The target is a hemerythrin-like domain-containing protein from Burkholderiales.

Target sequence: MNLDKFKRQHHDILAHIAALRDLANAGVARNAEDIARRIVAMSSLIKLHLAVEDQALYPALQRGRDRRLADMGRQYQQEMASIAASYGAFAARWNTPRRLALHEEGFRRDANTVLRQVFERMRREDMTFYPRIVKALRWGE

Starting minibinder sequence: MNFKRFIKKVKKLFKGDENIKELVKRVEKILKKAEKAPEKTQAKIAKSLDILVDEAEKSGDYNAEAVVDSAEQAIDLIIEDDDDDDDD

Backbone model:
Amino acid sequence: MNLDKFKRQHHDILAHIAALRDLANAGVARNAEDIARRIVAMSSLIKLHLAVEDQALYPALQRGRDRRLADMGRQYQQEMASIAASYGAFAARWNTPRRLALHEEGFRRDANTVLRQVFERMRREDMTFYPRIVKALRWGE
Amino acid sequence: MNFKRFIKKVKKLFKGDENIKELVKRVEKILKKAEKAPEKTQAKIAKSLDILVDEAEKSGDYNAEAVVDSAEQAIDLIIEDDDDDDDD
Repeated sequence: MNLDKFKRQHHDILAHIAALRDLANAGVARNAEDIARRIVAMSSLIKLHLAVEDQALYPALQRGRDRRLADMGRQYQQEMASIAASYGAFAARWNTPRRLALHEEGFRRDANTVLRQVFERMRREDMTFYPRIVKALRWGE
Repeated sequence: MNFKRFIKKVKKLFKGDENIKELVKRVEKILKKAEKAPEKTQAKIAKSLDILVDEAEKSGDYNAEAVVDSAEQAIDLIIEDDDDDDDD
């Protein structure tokens, strides 16, 4: 099982988070068009990432013989659905340059909370979940 | 299965993308692999591709490579899972 495309999507999502932080620090109102575009681009990446995990990865883990991976996958699926819902609400609220320019402090508070959740989850998948999947497949061949 | 529908939608969504020719070649290659799979597996793939197109359309047309990456990952995982397990 090759997870490289999932890791590529994580890299892209993390790069957007870093860029959003930089743009916000340089000025939310000044960079509102760039911020809005990146928020929408991240929404697309998160939704595509989830769709593949929900339709292909998690079902495969549930049908596999490694019960710890199956349990971990079920837990990750539930947590990621919650994070994606939080990001979706954040994106719907902040996807227009005008709203960003008028409500800079609100944006910074929301972004700080939601983007940290996304960041921490992508890191945990890269550092813990995906390596465990790869290890189990090598030993279970 | 209606895998040509997926190709049409990728071309439409990302018309004007500089890399669309190479992305379409990647899609055609993975769909040829999908067409060789058992009919049951092809049905799972078709459902997954429909979901990916729907998400891309709802999110807008911002990253053609991400859609193609997602399609390739989904097809490979579904084929691999059906090779190892039958979830009847």

All structures and changes in binding described here are computed predictions, unconfirmed by measurement.

## Design 1: E55V

Is E55V predicted to help, hurt or make no difference? It helps, and becomes the baseline. Glu55, in the binder's third helix, rests against the target's Lys47. Valine keeps that contact and adds the target's Leu48, whose nonpolar side chain probably suits it better than a carboxylate.

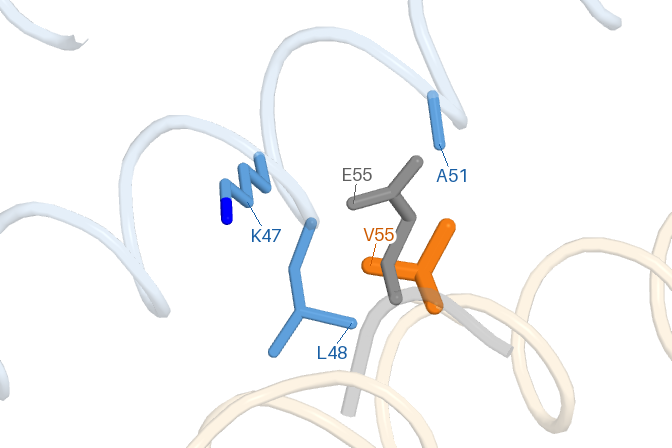
E55V beside the target's Lys47, Leu48 and Ala51, with the old side chain in gray, the new one in orange and target residues in blue. Dashes in these pictures mark polar contacts in a single prediction; the description keeps to bonds found in a majority of the models.

## Design 2: A66D

Does A66D make the binder less effective in the model? Yes, so the baseline stays. Ala66, in the binder's fourth helix, grazes the target's Gln9, Leu45 and Leu48. Aspartate puts a negative charge against Leu45 and near the target's Asp12, both plausibly unfavorable. The binder's Glu65 also loses its salt bridge to the target's Arg8.

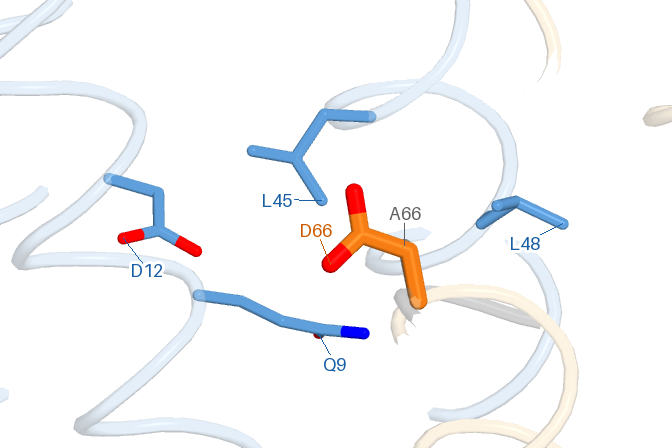
A66D with the target's Gln9, Asp12, Leu45 and Leu48.

## Design 3: D88N

Is the D88N variant predicted to be a weaker or stronger partner? Apparently neither, and it is not kept. Position 88 ends the binder's acidic tail. Neither aspartate nor asparagine makes steady contact with the target, which may be why removing the charge matters little.

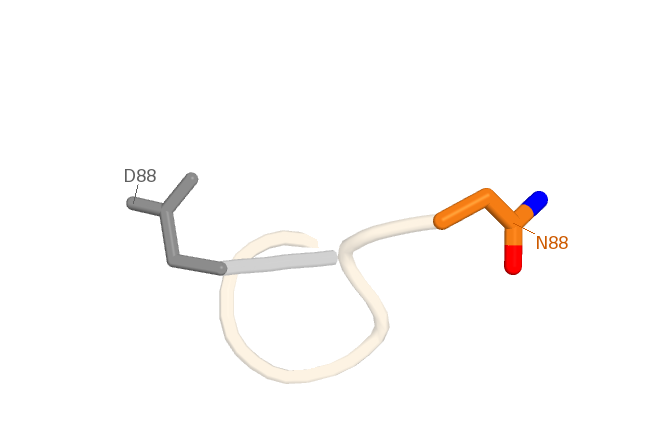
D88N, with the old binder laid onto the new pose and no target residue near enough to draw.

## Design 4: Q73L

Does Q73L help predicted binding, hurt it or leave it unchanged? It hurts, and is dropped. Gln73, in the fourth helix, hydrogen-bonds to the target's backbone at Asn2, Lys5 and Phe6, while lying against Lys5, Phe6 and Val52. Leucine preserves the packing but has no amide to form those bonds, the likely cause of the decline. The binder's Ala74 also loses contact with the target's Val52.

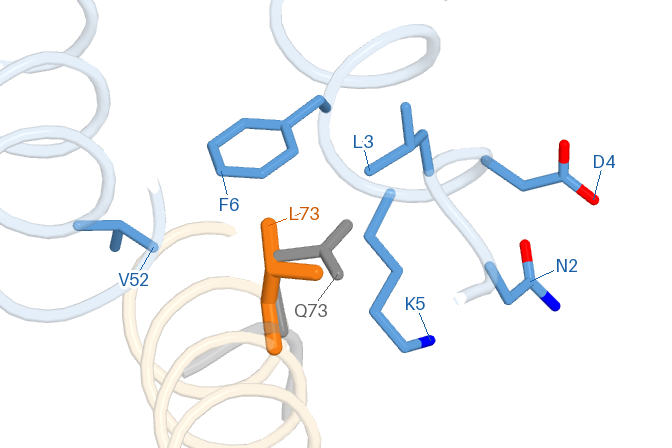
Q73L with the target's Asn2 through Phe6 and Val52.

## Design 5: A56G/D85E

Is A56G/D85E expected to leave the binder less effective? Yes, and the pair is set aside. In the third helix, Ala56 has no steady target contact, and glycine only brushes the target's Leu48. In the fourth, Asp85 forms a salt bridge with the target's Arg63, whereas glutamate merely leans on it. The binder's Gln73 also loses its bond to the target's Lys5 backbone. Glycine can destabilize a helix, but this design cannot separate the two substitutions.

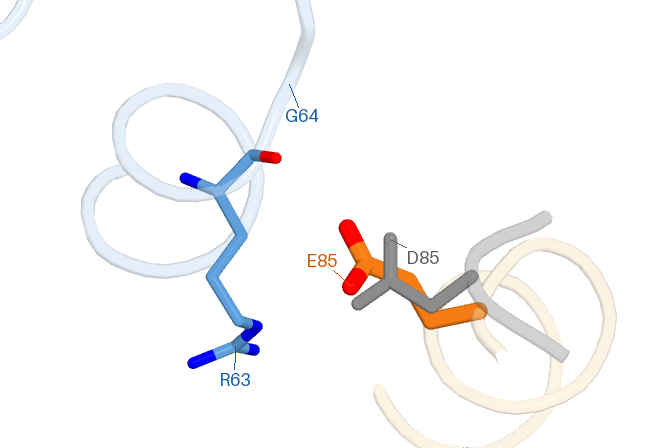
D85E with the target's Arg63 and Gly64.

## Design 6: I51K/Q73L

Does the model make I51K/Q73L a weaker or stronger partner? Weaker, it appears, so the baseline holds. Lysine at position 51, in the third helix, touches the target's Gln55 just as isoleucine does. Leu73 again gives up the backbone hydrogen bonds. The binder's Glu65 and Asp69 lose their salt bridges to the target's Arg8, and Asp69 parts from the target's Lys5. Since Q73L is unfavorable alone, the effect of I51K remains unclear.

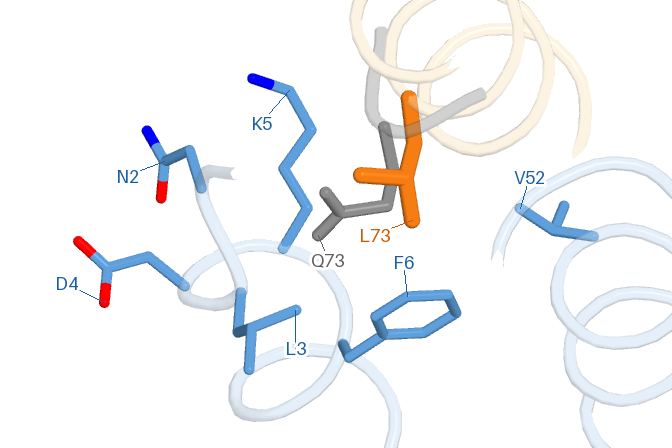
Q73L beside the target's Asn2 through Phe6 and Val52.

## Design 7: D81W

How does the prediction rate D81W: helpful, harmful or neutral? Harmful, and it is not adopted. Asp81, in the fourth helix, sits against the target's Ala60 and pairs with its Arg63. Tryptophan spreads across the target's Met1, Ala60, Leu61 and Leu137 but cannot form the salt bridge. The broader nonpolar contact seems not to repay that loss.

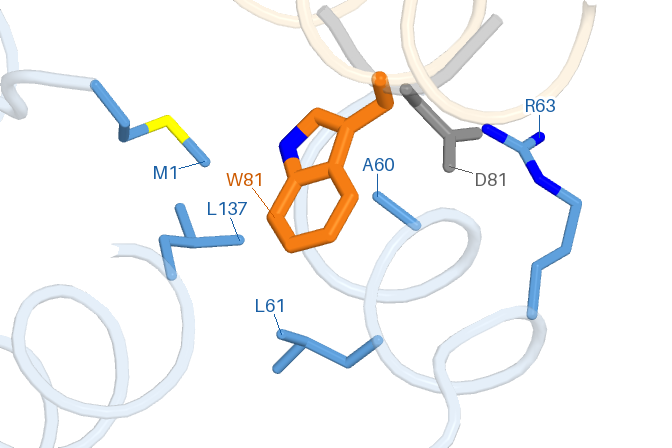
D81W with the target's Met1, Ala60, Leu61, Arg63 and Leu137.

## Design 8: D69E/D88S

Does D69E/D88S render the binder less effective, as computed? No, more effective, and both substitutions join E55V in the baseline. Asp69, in the fourth helix, touches the target's Lys5 and forms a salt bridge with its Arg8. The longer glutamate keeps the bridge and lies along Arg8 instead, though it nears the target's Asp12 and the binder's Glu65 loses its own bridge to Arg8. Ser88, like Asp88, has no steady contact. A better fit against Arg8 is plausible, but neither substitution is tested alone.

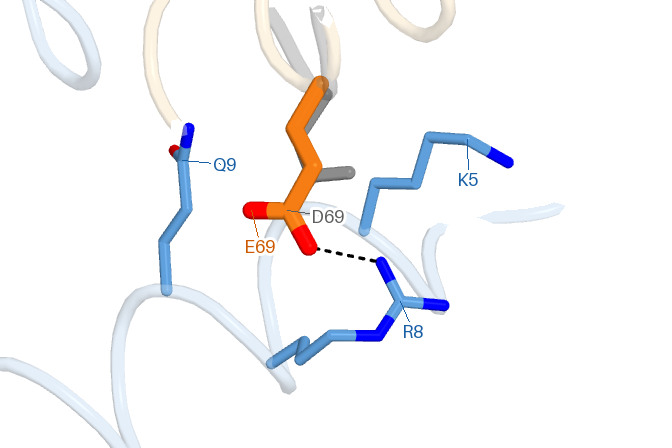
D69E with the target's Lys5, Arg8 and Gln9.

## Design 9: D85E

Is the D85E variant a weaker or stronger partner in the prediction? Neither, it seems, and the baseline is unchanged. Here Asp85 only skims the target's Arg63, while glutamate reaches it to make a salt bridge. The new contact brings no clear gain, perhaps because the binder's Asp81 already pairs with that arginine.

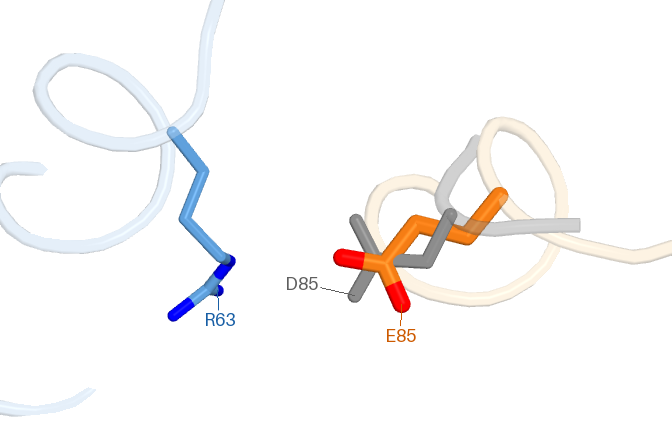
D85E with the target's Arg63.

## Design 10: L77V

Is the computed effect of L77V good, bad or neutral? Bad, by a wide margin, and it is discarded. Leu77, in the fourth helix, nestles among the target's Met1, Phe6, Ala56 and Leu57. The shorter valine retains Met1 and Ala56 but misses Phe6 and Leu57, probably leaving this hydrophobic pocket underfilled. The binder's Glu69 also stops lying along the target's Arg8.

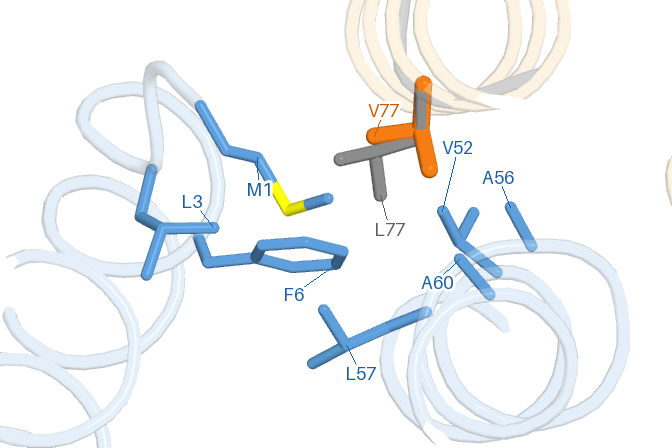
L77V with target residues including Met1, Phe6, Ala56 and Leu57.

## Design 11: Q73L

Is Q73L predicted to make the current baseline less effective? Yes, so Gln73 stays. Leucine still touches the target's Lys5, Phe6 and Val52, but the hydrogen bonds to its Asn2 and Phe6 backbone vanish. The binder also loses packing between its Leu52 and the target's Val52, and between its Glu69 and the target's Arg8, along with a hydrogen bond from its Ser59 to the target's Ser44. The repeated result suggests that this site needs glutamine's polar tip.

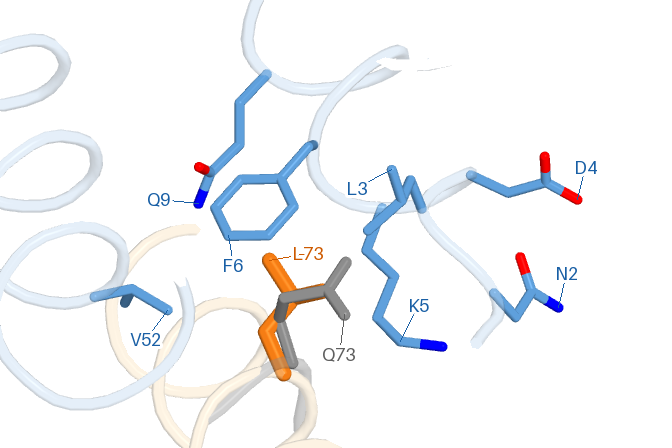
Q73L with the target's Asn2 through Phe6, Gln9 and Val52.

## Design 12: L52M

Should L52M give a weaker or stronger partner, going by the model? Much weaker, it appears, and it is not kept. The binder's Leu52, in the third helix, meets the target's Val52. Methionine keeps that contact and adds the target's Leu48, while the binder's Ile78 picks up the target's Ala56. These contacts do not explain the drop, though leucine's branched shape may fit better than a flexible chain.

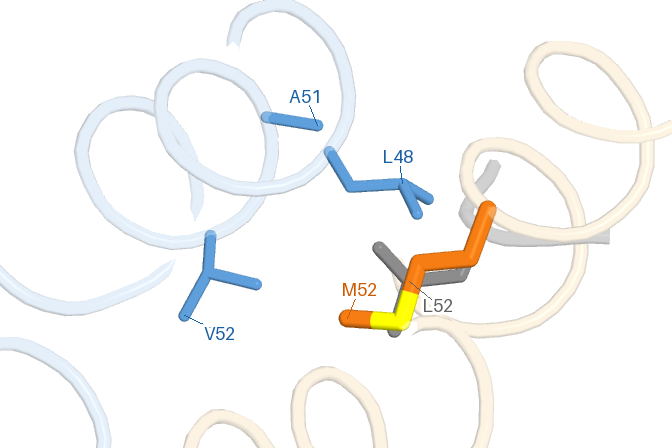
L52M with the target's Leu48, Ala51 and Val52.

## Design 13: L77A

Does L77A help, hurt or leave predicted binding alone? It hurts greatly, and the baseline stands. With alanine, the binder cannot be placed reliably on the target, so its new contacts are unknown. A methyl group is presumably too small for the space that Leu77 fills among the target's Met1, Phe6, Ala56 and Leu57.

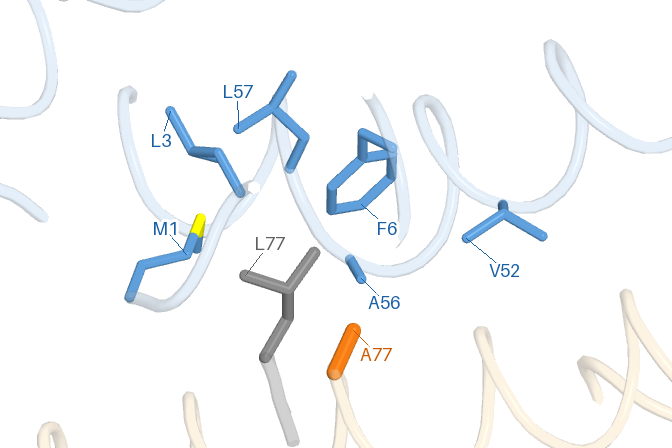
L77A with target residues including Met1, Phe6, Ala56 and Leu57.

## Design 14: D81N

Does D81N reduce the binder's modelled effectiveness? Yes, and Asp81 is retained. Asparagine stays against the target's Ala60, but a backbone hydrogen bond with the target's Arg63 replaces the salt bridge. The binder's Gln73 also loses its bond to the target's Phe6 backbone. Asparagine is close to aspartate in size, so this result, together with D81W, points to the value of the negative charge.

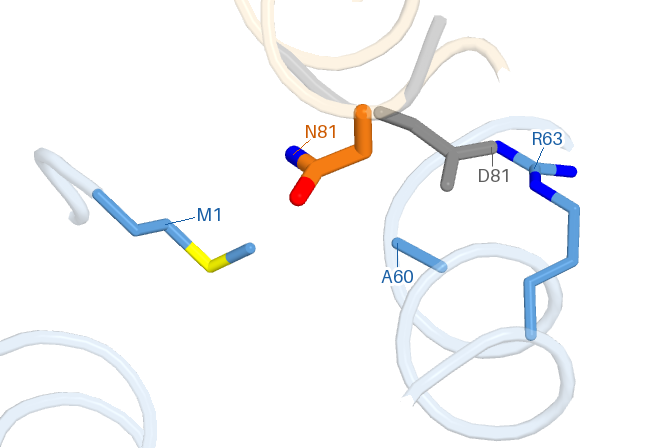
D81N with the target's Met1, Ala60 and Arg63.

## Design 15: L77K

Is the L77K variant expected to be a weaker or stronger partner? Far weaker, it appears, and it is dropped. No dependable bound arrangement emerges. Lysine is long enough for Leu77's site, but it would bring a charge among the target's Met1, Phe6, Ala56 and Leu57. The pocket seems to need nonpolar character as well as size.

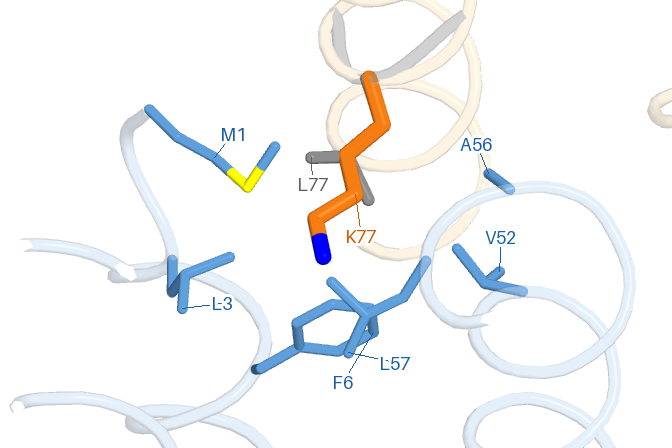
L77K laid onto the baseline's pose, with target residues including Met1, Phe6, Ala56 and Leu57.

## Design 16: S59I/L77V

Is S59I/L77V predicted to be helpful, harmful or neutral? Very harmful, so neither substitution is kept. In the baseline, the binder's loop residue Ser59 hydrogen-bonds to the target's Ser44, which an isoleucine side chain cannot do, and Leu77 fills the hydrophobic pocket. The variant's placement is too uncertain to assign contacts. L77V alone causes a large decline, so the part played by S59I is unknown.

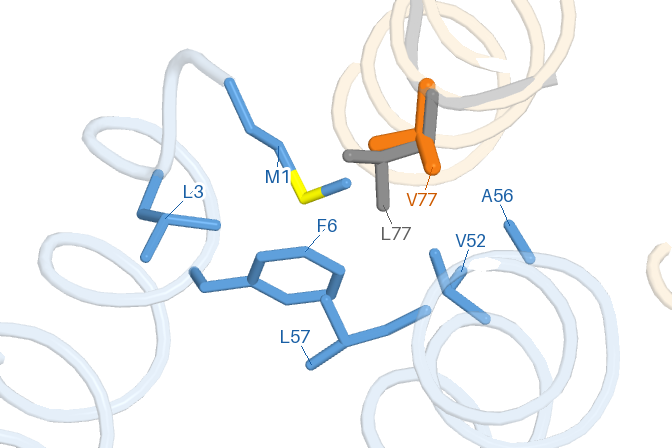
L77V beside target residues including Met1, Phe6, Ala56 and Leu57.

## Design 17: L52A

Does the model find the binder less effective with L52A? Yes, much less, and Leu52 remains. Alanine removes most of the side chain that meets the target's Val52, and the complex has no trustworthy pose. With methionine also faring poorly, this position appears to depend on leucine's particular size and shape.

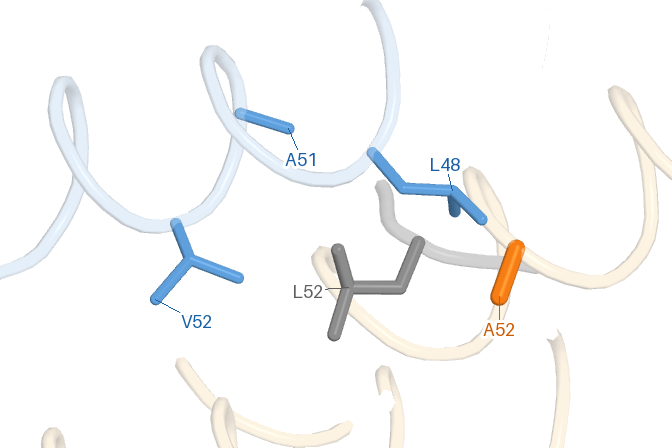
L52A with the target's Leu48, Ala51 and Val52.

## Design 18: Y62V

Is the Y62V variant computed to be a weaker or stronger partner? Stronger, it appears, and it becomes the baseline. Tyr62, in the loop between the binder's third and fourth helices, has no steady target contact, while valine lightly touches the target's Ser44 and Leu48. The binder's Ala66 gains a backbone hydrogen bond with the target's Gln9, although its Ser59 loses the bond to Ser44. The smaller side chain may let the loop settle more favorably, but these modest changes give no firm explanation.

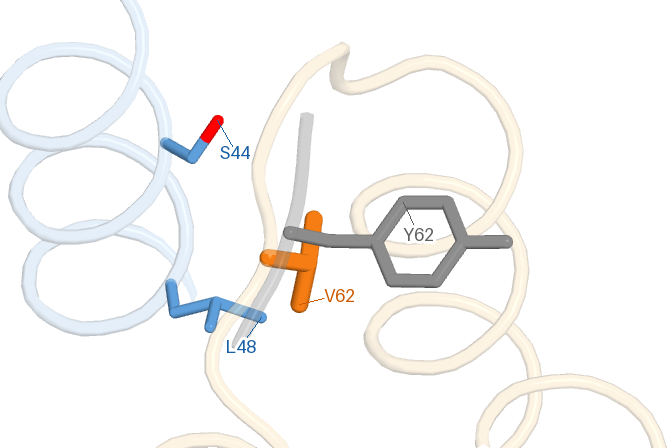
Y62V with the target's Ser44 and Leu48.

## Design 19: L77A

On this baseline, is L77A predicted to help, hurt or do neither? It hurts greatly, and is not adopted. Alanine only grazes the target's Met1 and Ala56 and leaves Phe6 and Leu57 untouched, again suggesting an underfilled pocket. The binder's Leu52, Asp61 and Ala66 lose their links to the target's Val52, Ala41 and Gln9, respectively. New contacts from the binder's Ser48 and Ser59 to the target's Gln55 and Ser44 apparently do not compensate.

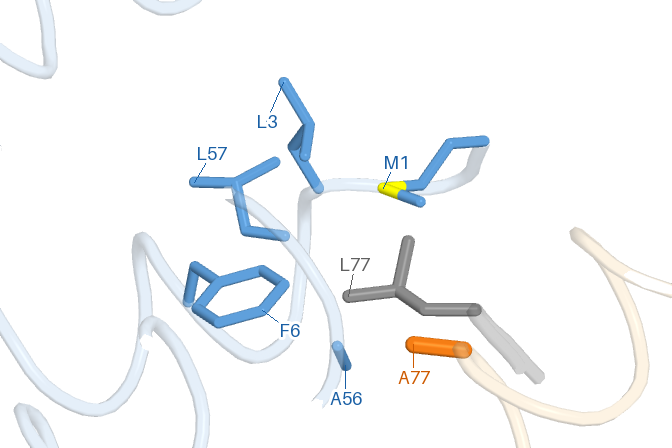
L77A beside the target's Met1, Leu3, Phe6, Ala56 and Leu57.

## What the target wants

The best design is Design 18, carrying E55V/Y62V/D69E/D88S. Its predicted binding is far better than that of the starting binder, and its interface is modelled with confidence.

Final sequence: MNFKRFIKKVKKLFKGDENIKELVKRVEKILKKAEKAPEKTQAKIAKSLDILVDVAEKSGDVNAEAVVESAEQAIDLIIEDDDDDDDS

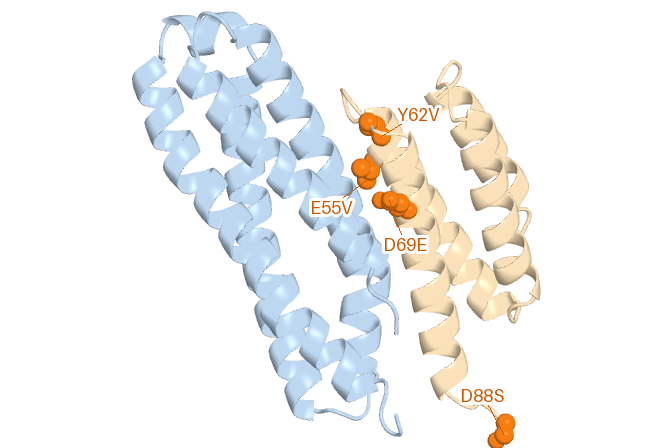
The final complex, with the target in pale blue, the binder in pale orange and side chains that differ from the start as orange spheres.

The predictions favor leucine at two binder positions above all: Leu77, among the target's Met1, Phe6, Ala56 and Leu57, and Leu52, against the target's Val52. They also favor valine over glutamate at position 55 and over tyrosine at position 62, both near the target's Leu48.

The preferred polar residues have specific partners. The binder's Gln73 offers an amide to the target's N-terminal backbone, and its Asp81 offers a negative charge to Arg63. Glu69 pairs with the target's Arg8, though its advantage is seen only together with D88S. The conservative substitutions tried alone at positions 85 and 88 make little difference.

The predictions argue against shrinking either leucine, placing methionine at 52 or lysine at 77, trading Gln73 or Asp81 for hydrophobic bulk, neutralizing Asp81, or putting an acid at 66 near the target's Asp12. A suitable shape and chemistry at each site appear to matter more than simply touching more of the target.